The target was the hydrogenase maturation protease of Methylocystis bryophila.

Target sequence: MNLNDDARPRWLIFAVGNPSRGDDALGPMLIDQLEQWLATAGALPMDLVLLTDFQWQIDNALDLKNIDVAIFADASVRGDASFETAPLAPQFDASHSTHALSPACVLAVAAQLGQNLPQAWLLSMPGRDFELGAPLSAEARSTLDDAFAYLCASLETGRLEAIRP

Starting minibinder sequence: MEKRRPLSSEEQQERVAELRRLGEIARANGPSLLNQLVKIPGNPETDDEPIYARLNDDGSLEELSAEEYERLRRERLRAAR

In silico complex, binder last:
Amino acid sequence: MNLNDDARPRWLIFAVGNPSRGDDALGPMLIDQLEQWLATAGALPMDLVLLTDFQWQIDNALDLKNIDVAIFADASVRGDASFETAPLAPQFDASHSTHALSPACVLAVAAQLGQNLPQAWLLSMPGRDFELGAPLSAEARSTLDDAFAYLCASLETGRLEAIRP
Amino acid sequence: MEKRRPLSSEEQQERVAELRRLGEIARANGPSLLNQLVKIPGNPETDDEPIYARLNDDGSLEELSAEEYERLRRERLRAAR
Repeated sequence: MNLNDDARPRWLIFAVGNPSRGDDALGPMLIDQLEQWLATAGALPMDLVLLTDFQWQIDNALDLKNIDVAIFADASVRGDASFETAPLAPQFDASHSTHALSPACVLAVAAQLGQNLPQAWLLSMPGRDFELGAPLSAEARSTLDDAFAYLCASLETGRLEAIRP
Repeated sequence: MEKRRPLSSEEQQERVAELRRLGEIARANGPSLLNQLVKIPGNPETDDEPIYARLNDDGSLEELSAEEYERLRRERLRAAR
């Protein structure tokens, strides 16, 4: 992390999901809504990068270079009430059969590259229906609205807090 | 709002070197980090095309055509469901 207090912090929000699979669209839709909001938002206290993809990959460790705060967002299959945020620490995955990396693994790769790591958070949005071609469920819409409002507030203040359902 | 910024040819070459380091990390830390698809942005205003590549099982970087990259990416997304 650069310790120069005159520099604006750099934030990354990186959401993943398949928009063709019902509530798995939560991540890409969150980024879409943030993009629309930024077109009308006033000045923010940070530089902001918004990324979306179907899943995280090893080269996403390079997207963390010079990022002070990283928020990784994803739909979850658990049926809890609303979204959750939690701090992330770097940790290599144990899986050997698929190549979808966890965000903790992305952080671990960045650490292996010798990069200063951002303060990292996982934002989880529970989904209910992941059927191919399904629309976003009403429950997922409500969760998306809540997560979006939380992120807008965090971006306006430059602060994040853990949120548990 | 920022997307991944365009890269000059010189910046693309630096990114290739970084990806080779990722190959070394992947070999050292297990096969789940191998066979990853990567895209290095280009710059359409300067005719610098993107570089599409695969991190092979041995950690080496193999350049792909855009068509082959997209086919493999779609196959991986189908399998990940």

All structures and binding outcomes described here were predicted by computer, and none was measured.

## Position 18

The glutamate 18 to isoleucine mutant was predicted to bind better than the starting design, and became the parent for subsequent substitutions. In the binder's first helix, Glu18 had lain against target Leu62 and formed a salt bridge with target Lys65. Isoleucine kept only the leucine contact, suggesting that a nonpolar partner for Leu62 mattered more than the ion pair. Elsewhere, binder Lys39 gained a backbone hydrogen bond to target Asp59, while binder Arg4 and Leu22 lost contacts.

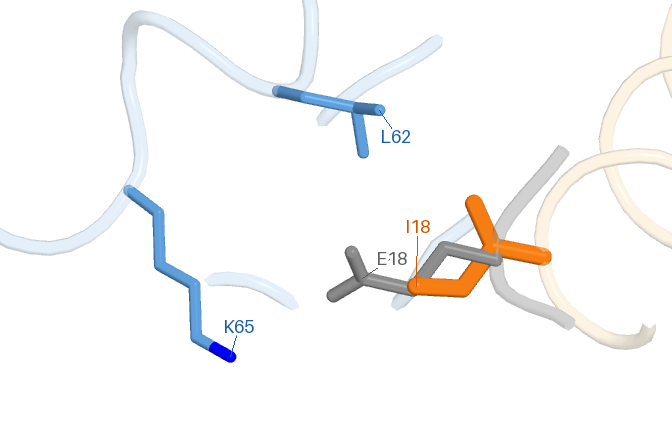
Glutamate 18 (gray) to isoleucine (orange), with target Leu62 and Lys65 (blue). Only one of the repeated predictions is pictured each time, with dashes for its possible hydrogen bonds; the text follows the consensus of the predictions, so the two can differ.

## Position 33

With leucine 33 changed to tryptophan, predicted affinity fell far below that of the parent. This binder loop residue had rested against target Ile58, Phe92, Leu101 and Cys105. Tryptophan retained these neighbours and reached Val109, but binder Lys39 lost its backbone bond to Asp59. The indole was probably too bulky for this hydrophobic site.

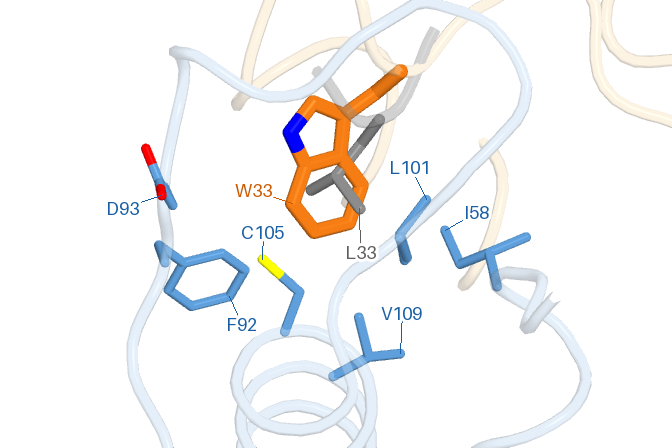
Leucine 33 to tryptophan, with target Ile58, Phe92, Leu101, Cys105 and Val109.

## Position 32

Carrying serine 32 to histidine, the modelled complex appeared as stable as the parent, and the substitution was not retained. The binder loop residue exchanged a contact with target His96 for one with Asp93, apparently an even trade along the same target loop.

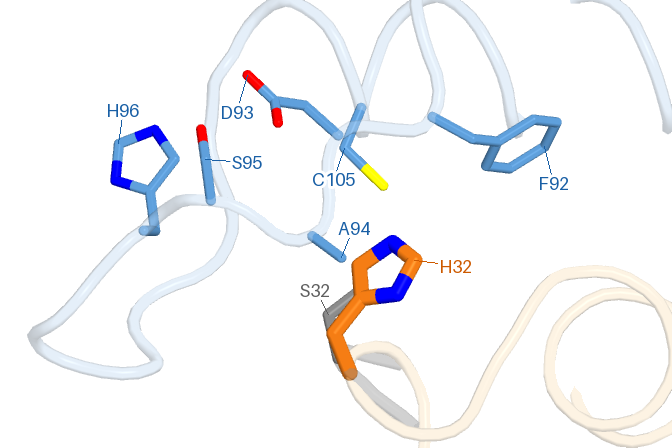
Serine 32 to histidine, with target residues including Asp93 and His96.

## Position 39

The lysine 39 to arginine mutant was expected to bind about as well as the parent, which was kept. Both residues, in the binder's first strand, hydrogen-bonded to target Asp59 through the main chain, so exchanging one basic side chain for another plausibly mattered little.

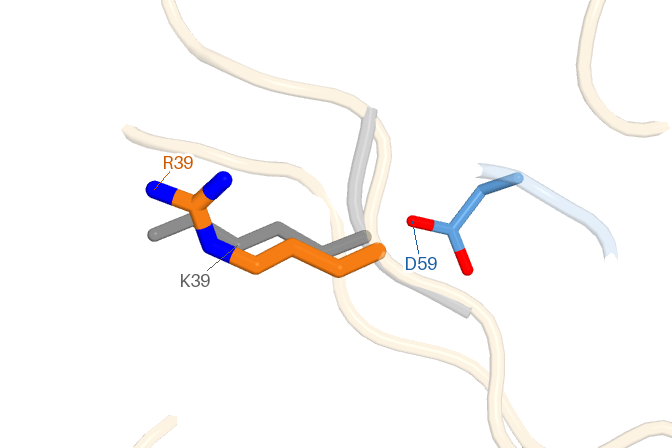
Lysine 39 to arginine, with target Asp59.

## Positions 33, 37 and 77

Leucine 33 to tryptophan was next combined with leucine 37 to phenylalanine and leucine 77 to lysine. Predicted affinity was sharply lowered relative to the parent. Trp33 again extended to target Val109, and Phe37, in the binder's first strand, lost the backbone hydrogen bond to target Gln57. In the second helix, Lys77 stayed against target Phe54 and added a salt bridge to Asp53. Tryptophan had been very unfavorable alone and may have accounted for the loss, leaving the other effects unresolved.

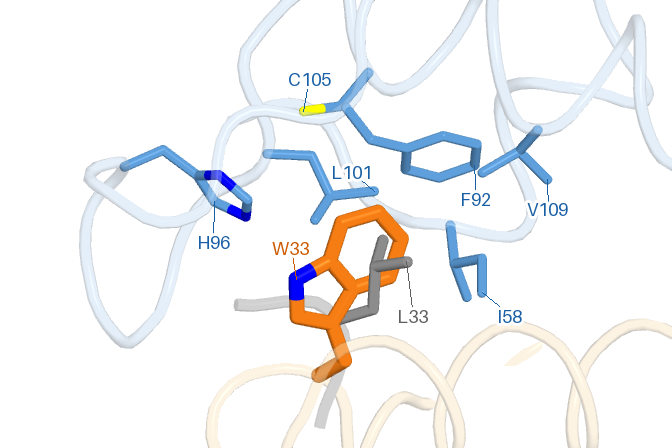
Leucine 33 to tryptophan in the triple mutant, with target Ile58, Phe92, Leu101 and Val109.

## Positions 26, 32 and 36

With alanine 26 to glutamate, serine 32 to alanine and glutamine 36 to glutamate, the computed complex appeared less stable than the parent. Binder Glu26 gained a hydrogen bond to target Gln112, and Ala32 moved from target His96 to Phe92. Glu36 lay against target Ile58, giving up glutamine's hydrogen bond to the His99 backbone. The binder also shifted, separating its Arg21 from target Gln112 and Leu113, and its Leu22 from Ile58. This loosening of the first helix may have caused the decline, but no single substitution could be blamed.

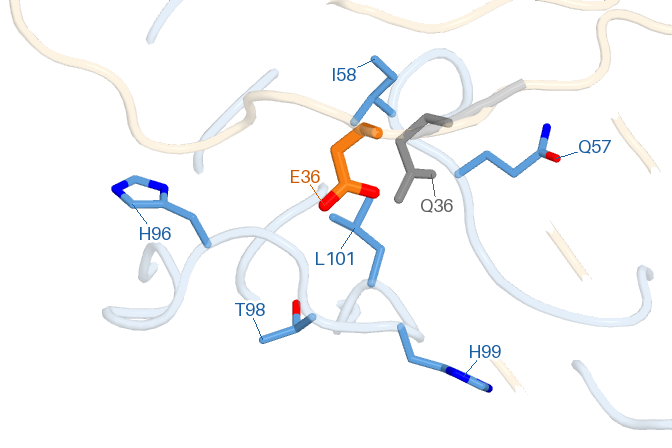
Glutamine 36 to glutamate, with target residues including Ile58 and His99.

## Positions 29, 33 and 35

The mutant combining asparagine 29 to tyrosine, leucine 33 to methionine and asparagine 35 to serine was predicted to bind worse than the parent. Binder Tyr29 remained on target Phe92 and added a hydrogen bond to Gln112, Met33 kept leucine's hydrophobic neighbours, and position 35 had no lasting contact in either form. The contacts did not explain the loss, although flexible methionine may have been costlier to hold in place.

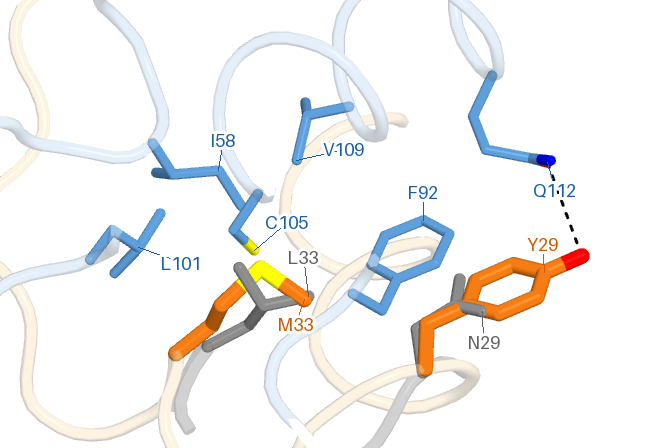
Leucine 33 to methionine and asparagine 29 to tyrosine, with target residues including Ile58, Phe92 and Gln112.

## Position 37

Changing leucine 37 to lysine lowered the predicted affinity relative to the parent. Like phenylalanine before it, lysine only grazed target Gln57 and Asp59, and the backbone hydrogen bond to Gln57 disappeared. Binder Leu22 again lost contact with Asp59. Although the bond involved the main chain, leucine's side chain may have held the strand in position to form it.

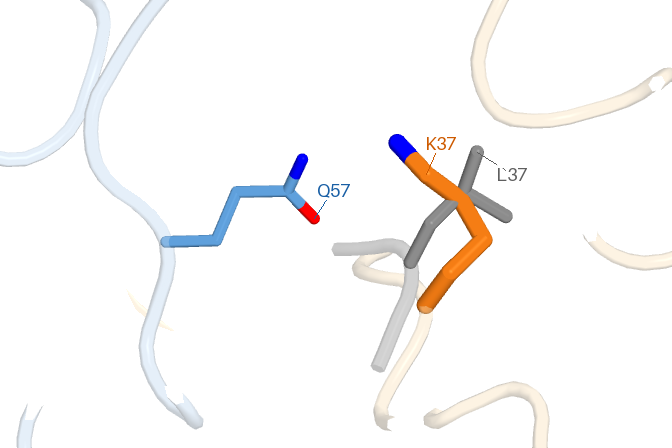
Leucine 37 to lysine, with target Gln57.

## Positions 29, 77 and 80

Carrying asparagine 29 to aspartate, leucine 77 to valine and alanine 80 to isoleucine, the modelled complex appeared much less stable than the parent. Binder Asp29 still touched target Phe92, the shorter Val77 no longer reached Phe54, and position 80 made no persistent contact before or after. Losing the Phe54 contact and placing a charge beside Phe92 were both plausible costs, but could not be separated.

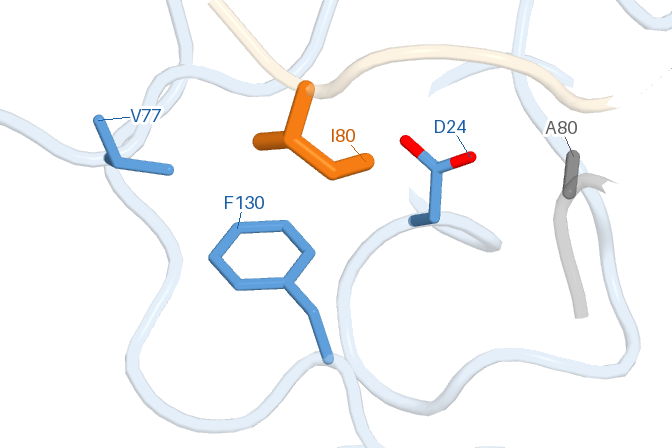
Alanine 80 to isoleucine, with the old binder superimposed on the new pose, and target Asp24, Val77 and Phe130.

## Position 22

The leucine 22 to valine mutant was predicted to bind more weakly than the parent. From the binder's first helix, leucine had spanned target Ile58, Asp59 and Leu113, whereas valine reached only Ile58. Binder Lys39 also lost its backbone bond to Asp59. Valine was probably too short to fill the space between these target helices.

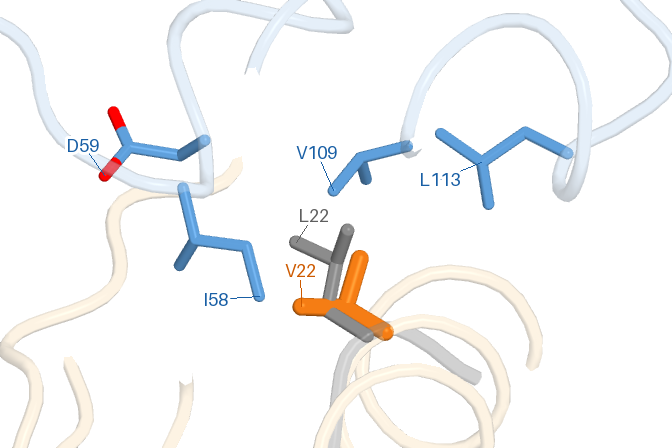
Leucine 22 to valine, with target Ile58, Asp59, Val109 and Leu113.

## Position 77

Replacing leucine 77 with glutamate raised the predicted affinity, and this mutant became the new parent. Binder Glu77 preserved the contact with target Phe54 and gained a backbone hydrogen bond to target Asn18. Its methylene groups presumably covered the ring while the carboxylate remained solvated. Because the new bond came from the main chain, a small repositioning of the helix may have mattered more than the charge.

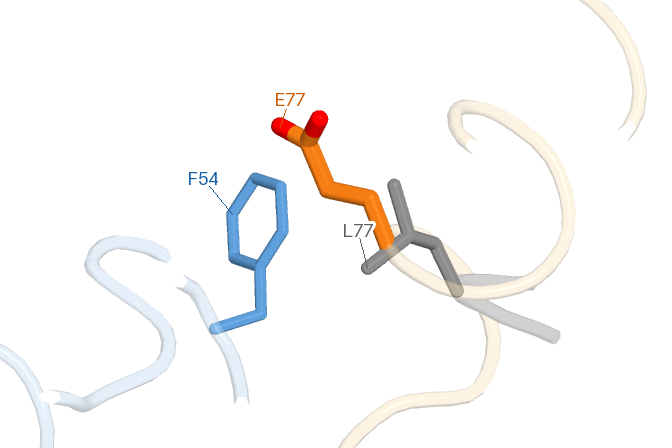
Leucine 77 to glutamate, with target Phe54.

## Position 8

With serine 8 changed to threonine, the computed complex appeared as stable as the parent, which remained in place. Neither residue in this binder loop engaged the target consistently. A hydrogen bond appeared between binder Arg73 and target Gln57, without evident benefit.

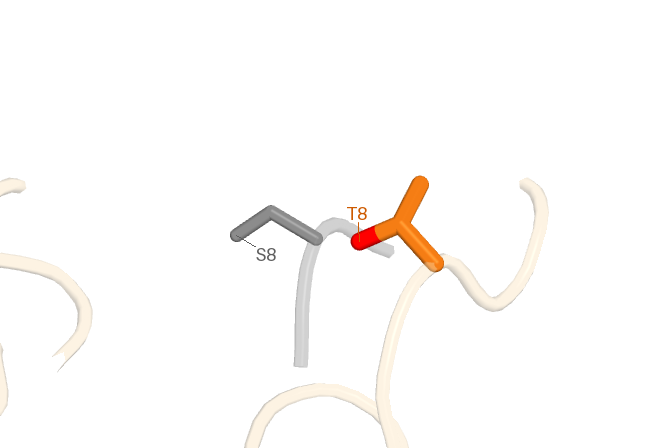
Serine 8 to threonine, with the old binder superimposed on the new pose and no target residue near enough to draw.

## Position 80

The alanine 80 to proline mutant was expected to bind about as well as the parent and was not pursued. Near the binder's C-terminus, alanine had brushed target Asn18, Arg21, Phe54 and Gln55, while proline brushed only Arg21. Binder Arg78 gained a backbone hydrogen bond to that arginine, perhaps offsetting these marginal losses.

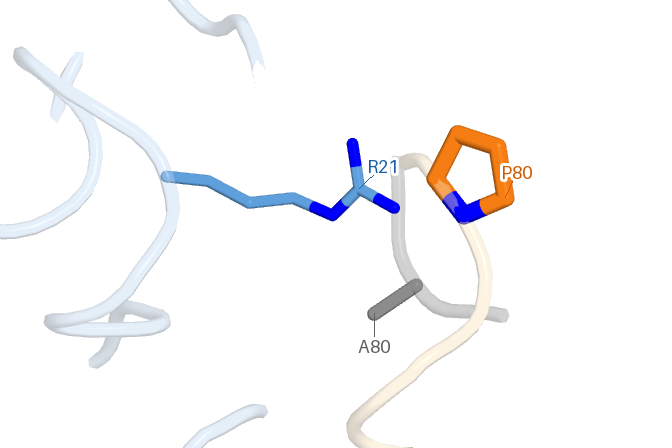
Alanine 80 to proline, with the old binder superimposed on the new pose, and target Arg21.

## Position 17

Changing alanine 17 to glutamate neither raised nor lowered the predicted affinity appreciably, so the parent was retained. Neither side chain at this first-helix position made steady contact with the target. Binder Pro31 picked up target Ser95 while binder Arg21 released Leu113, with no apparent net effect.

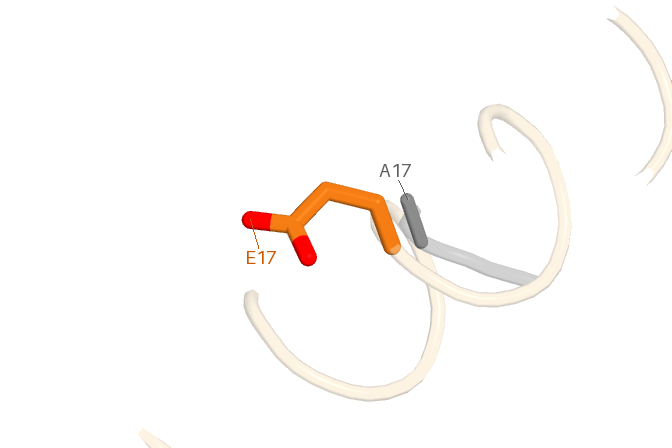
Alanine 17 to glutamate, with no target residue near enough to draw.

## Positions 32, 43 and 70

Carrying serine 32 to glutamate, asparagine 43 to glutamate and glutamate 70 to arginine, the modelled complex appeared more stable than the parent, and all three were kept. Their own contacts did not explain the gain: binder Glu32 sat near the like-charged target Asp93, which serine had touched, and positions 43 and 70 had no steady partners. The benefit may have been indirect, since binder Arg73, Arg78 and Arg81 gained hydrogen bonds to target Gln57, Arg21 and Ala75, respectively. The first two had also appeared separately in neutral mutants, and no substitution could be credited individually.

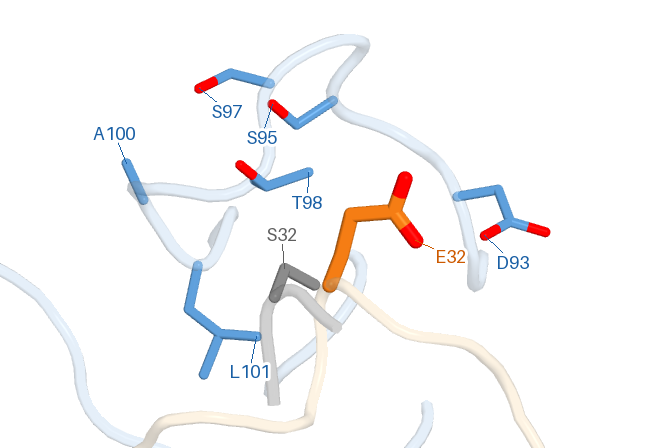
Serine 32 to glutamate, with target residues including Asp93, Ser95 and Ser97.

## The resulting design

The best design carried Ile18, Glu32, Glu43, Arg70 and Glu77. It was predicted to bind far better than the starting design, through a confidently modelled interface.

Final sequence: MEKRRPLSSEEQQERVAILRRLGEIARANGPELLNQLVKIPGEPETDDEPIYARLNDDGSLEELSAEEYRRLRRERERAAR

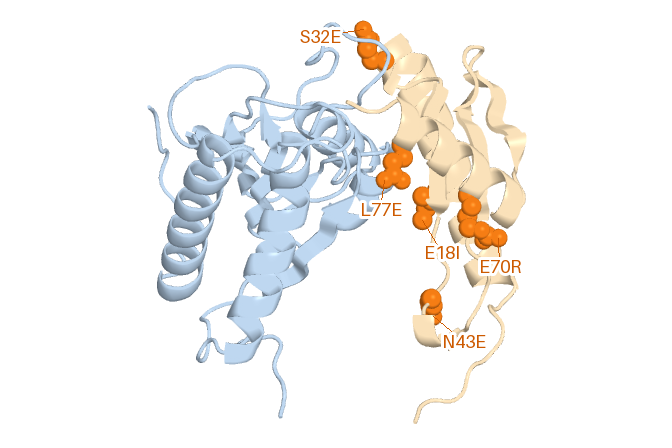
The final complex, with the target in pale blue, the binder in pale orange and the substituted side chains as orange spheres.

The predictions favored aliphatic binder side chains against the target's hydrophobic surface: Ile18 on Leu62, Leu22 between Ile58 and Leu113, and Leu33 against Ile58, Phe92 and Leu101. Ile25, never varied, covered Phe92, Val109, Gln112 and Leu113. In the binder's first strand, positions 37 and 39 made backbone bonds to target Gln57 and Asp59, with leucine preferred at 37 and either lysine or arginine accepted at 39.

Toward the C-terminus, the predictions favored glutamate at binder position 77, long enough to reach target Phe54. Around it lay a polar network, untested by direct substitution, in which binder Arg73 paired with target Asp53, and Arg81 with Asp24 and Asp74. Positions 8, 17, 32 and 80 tolerated the single substitutions tried. The clearest changes to avoid, as predicted, were enlarging Leu33 to tryptophan, shortening Leu22 to valine and replacing Leu37 with lysine.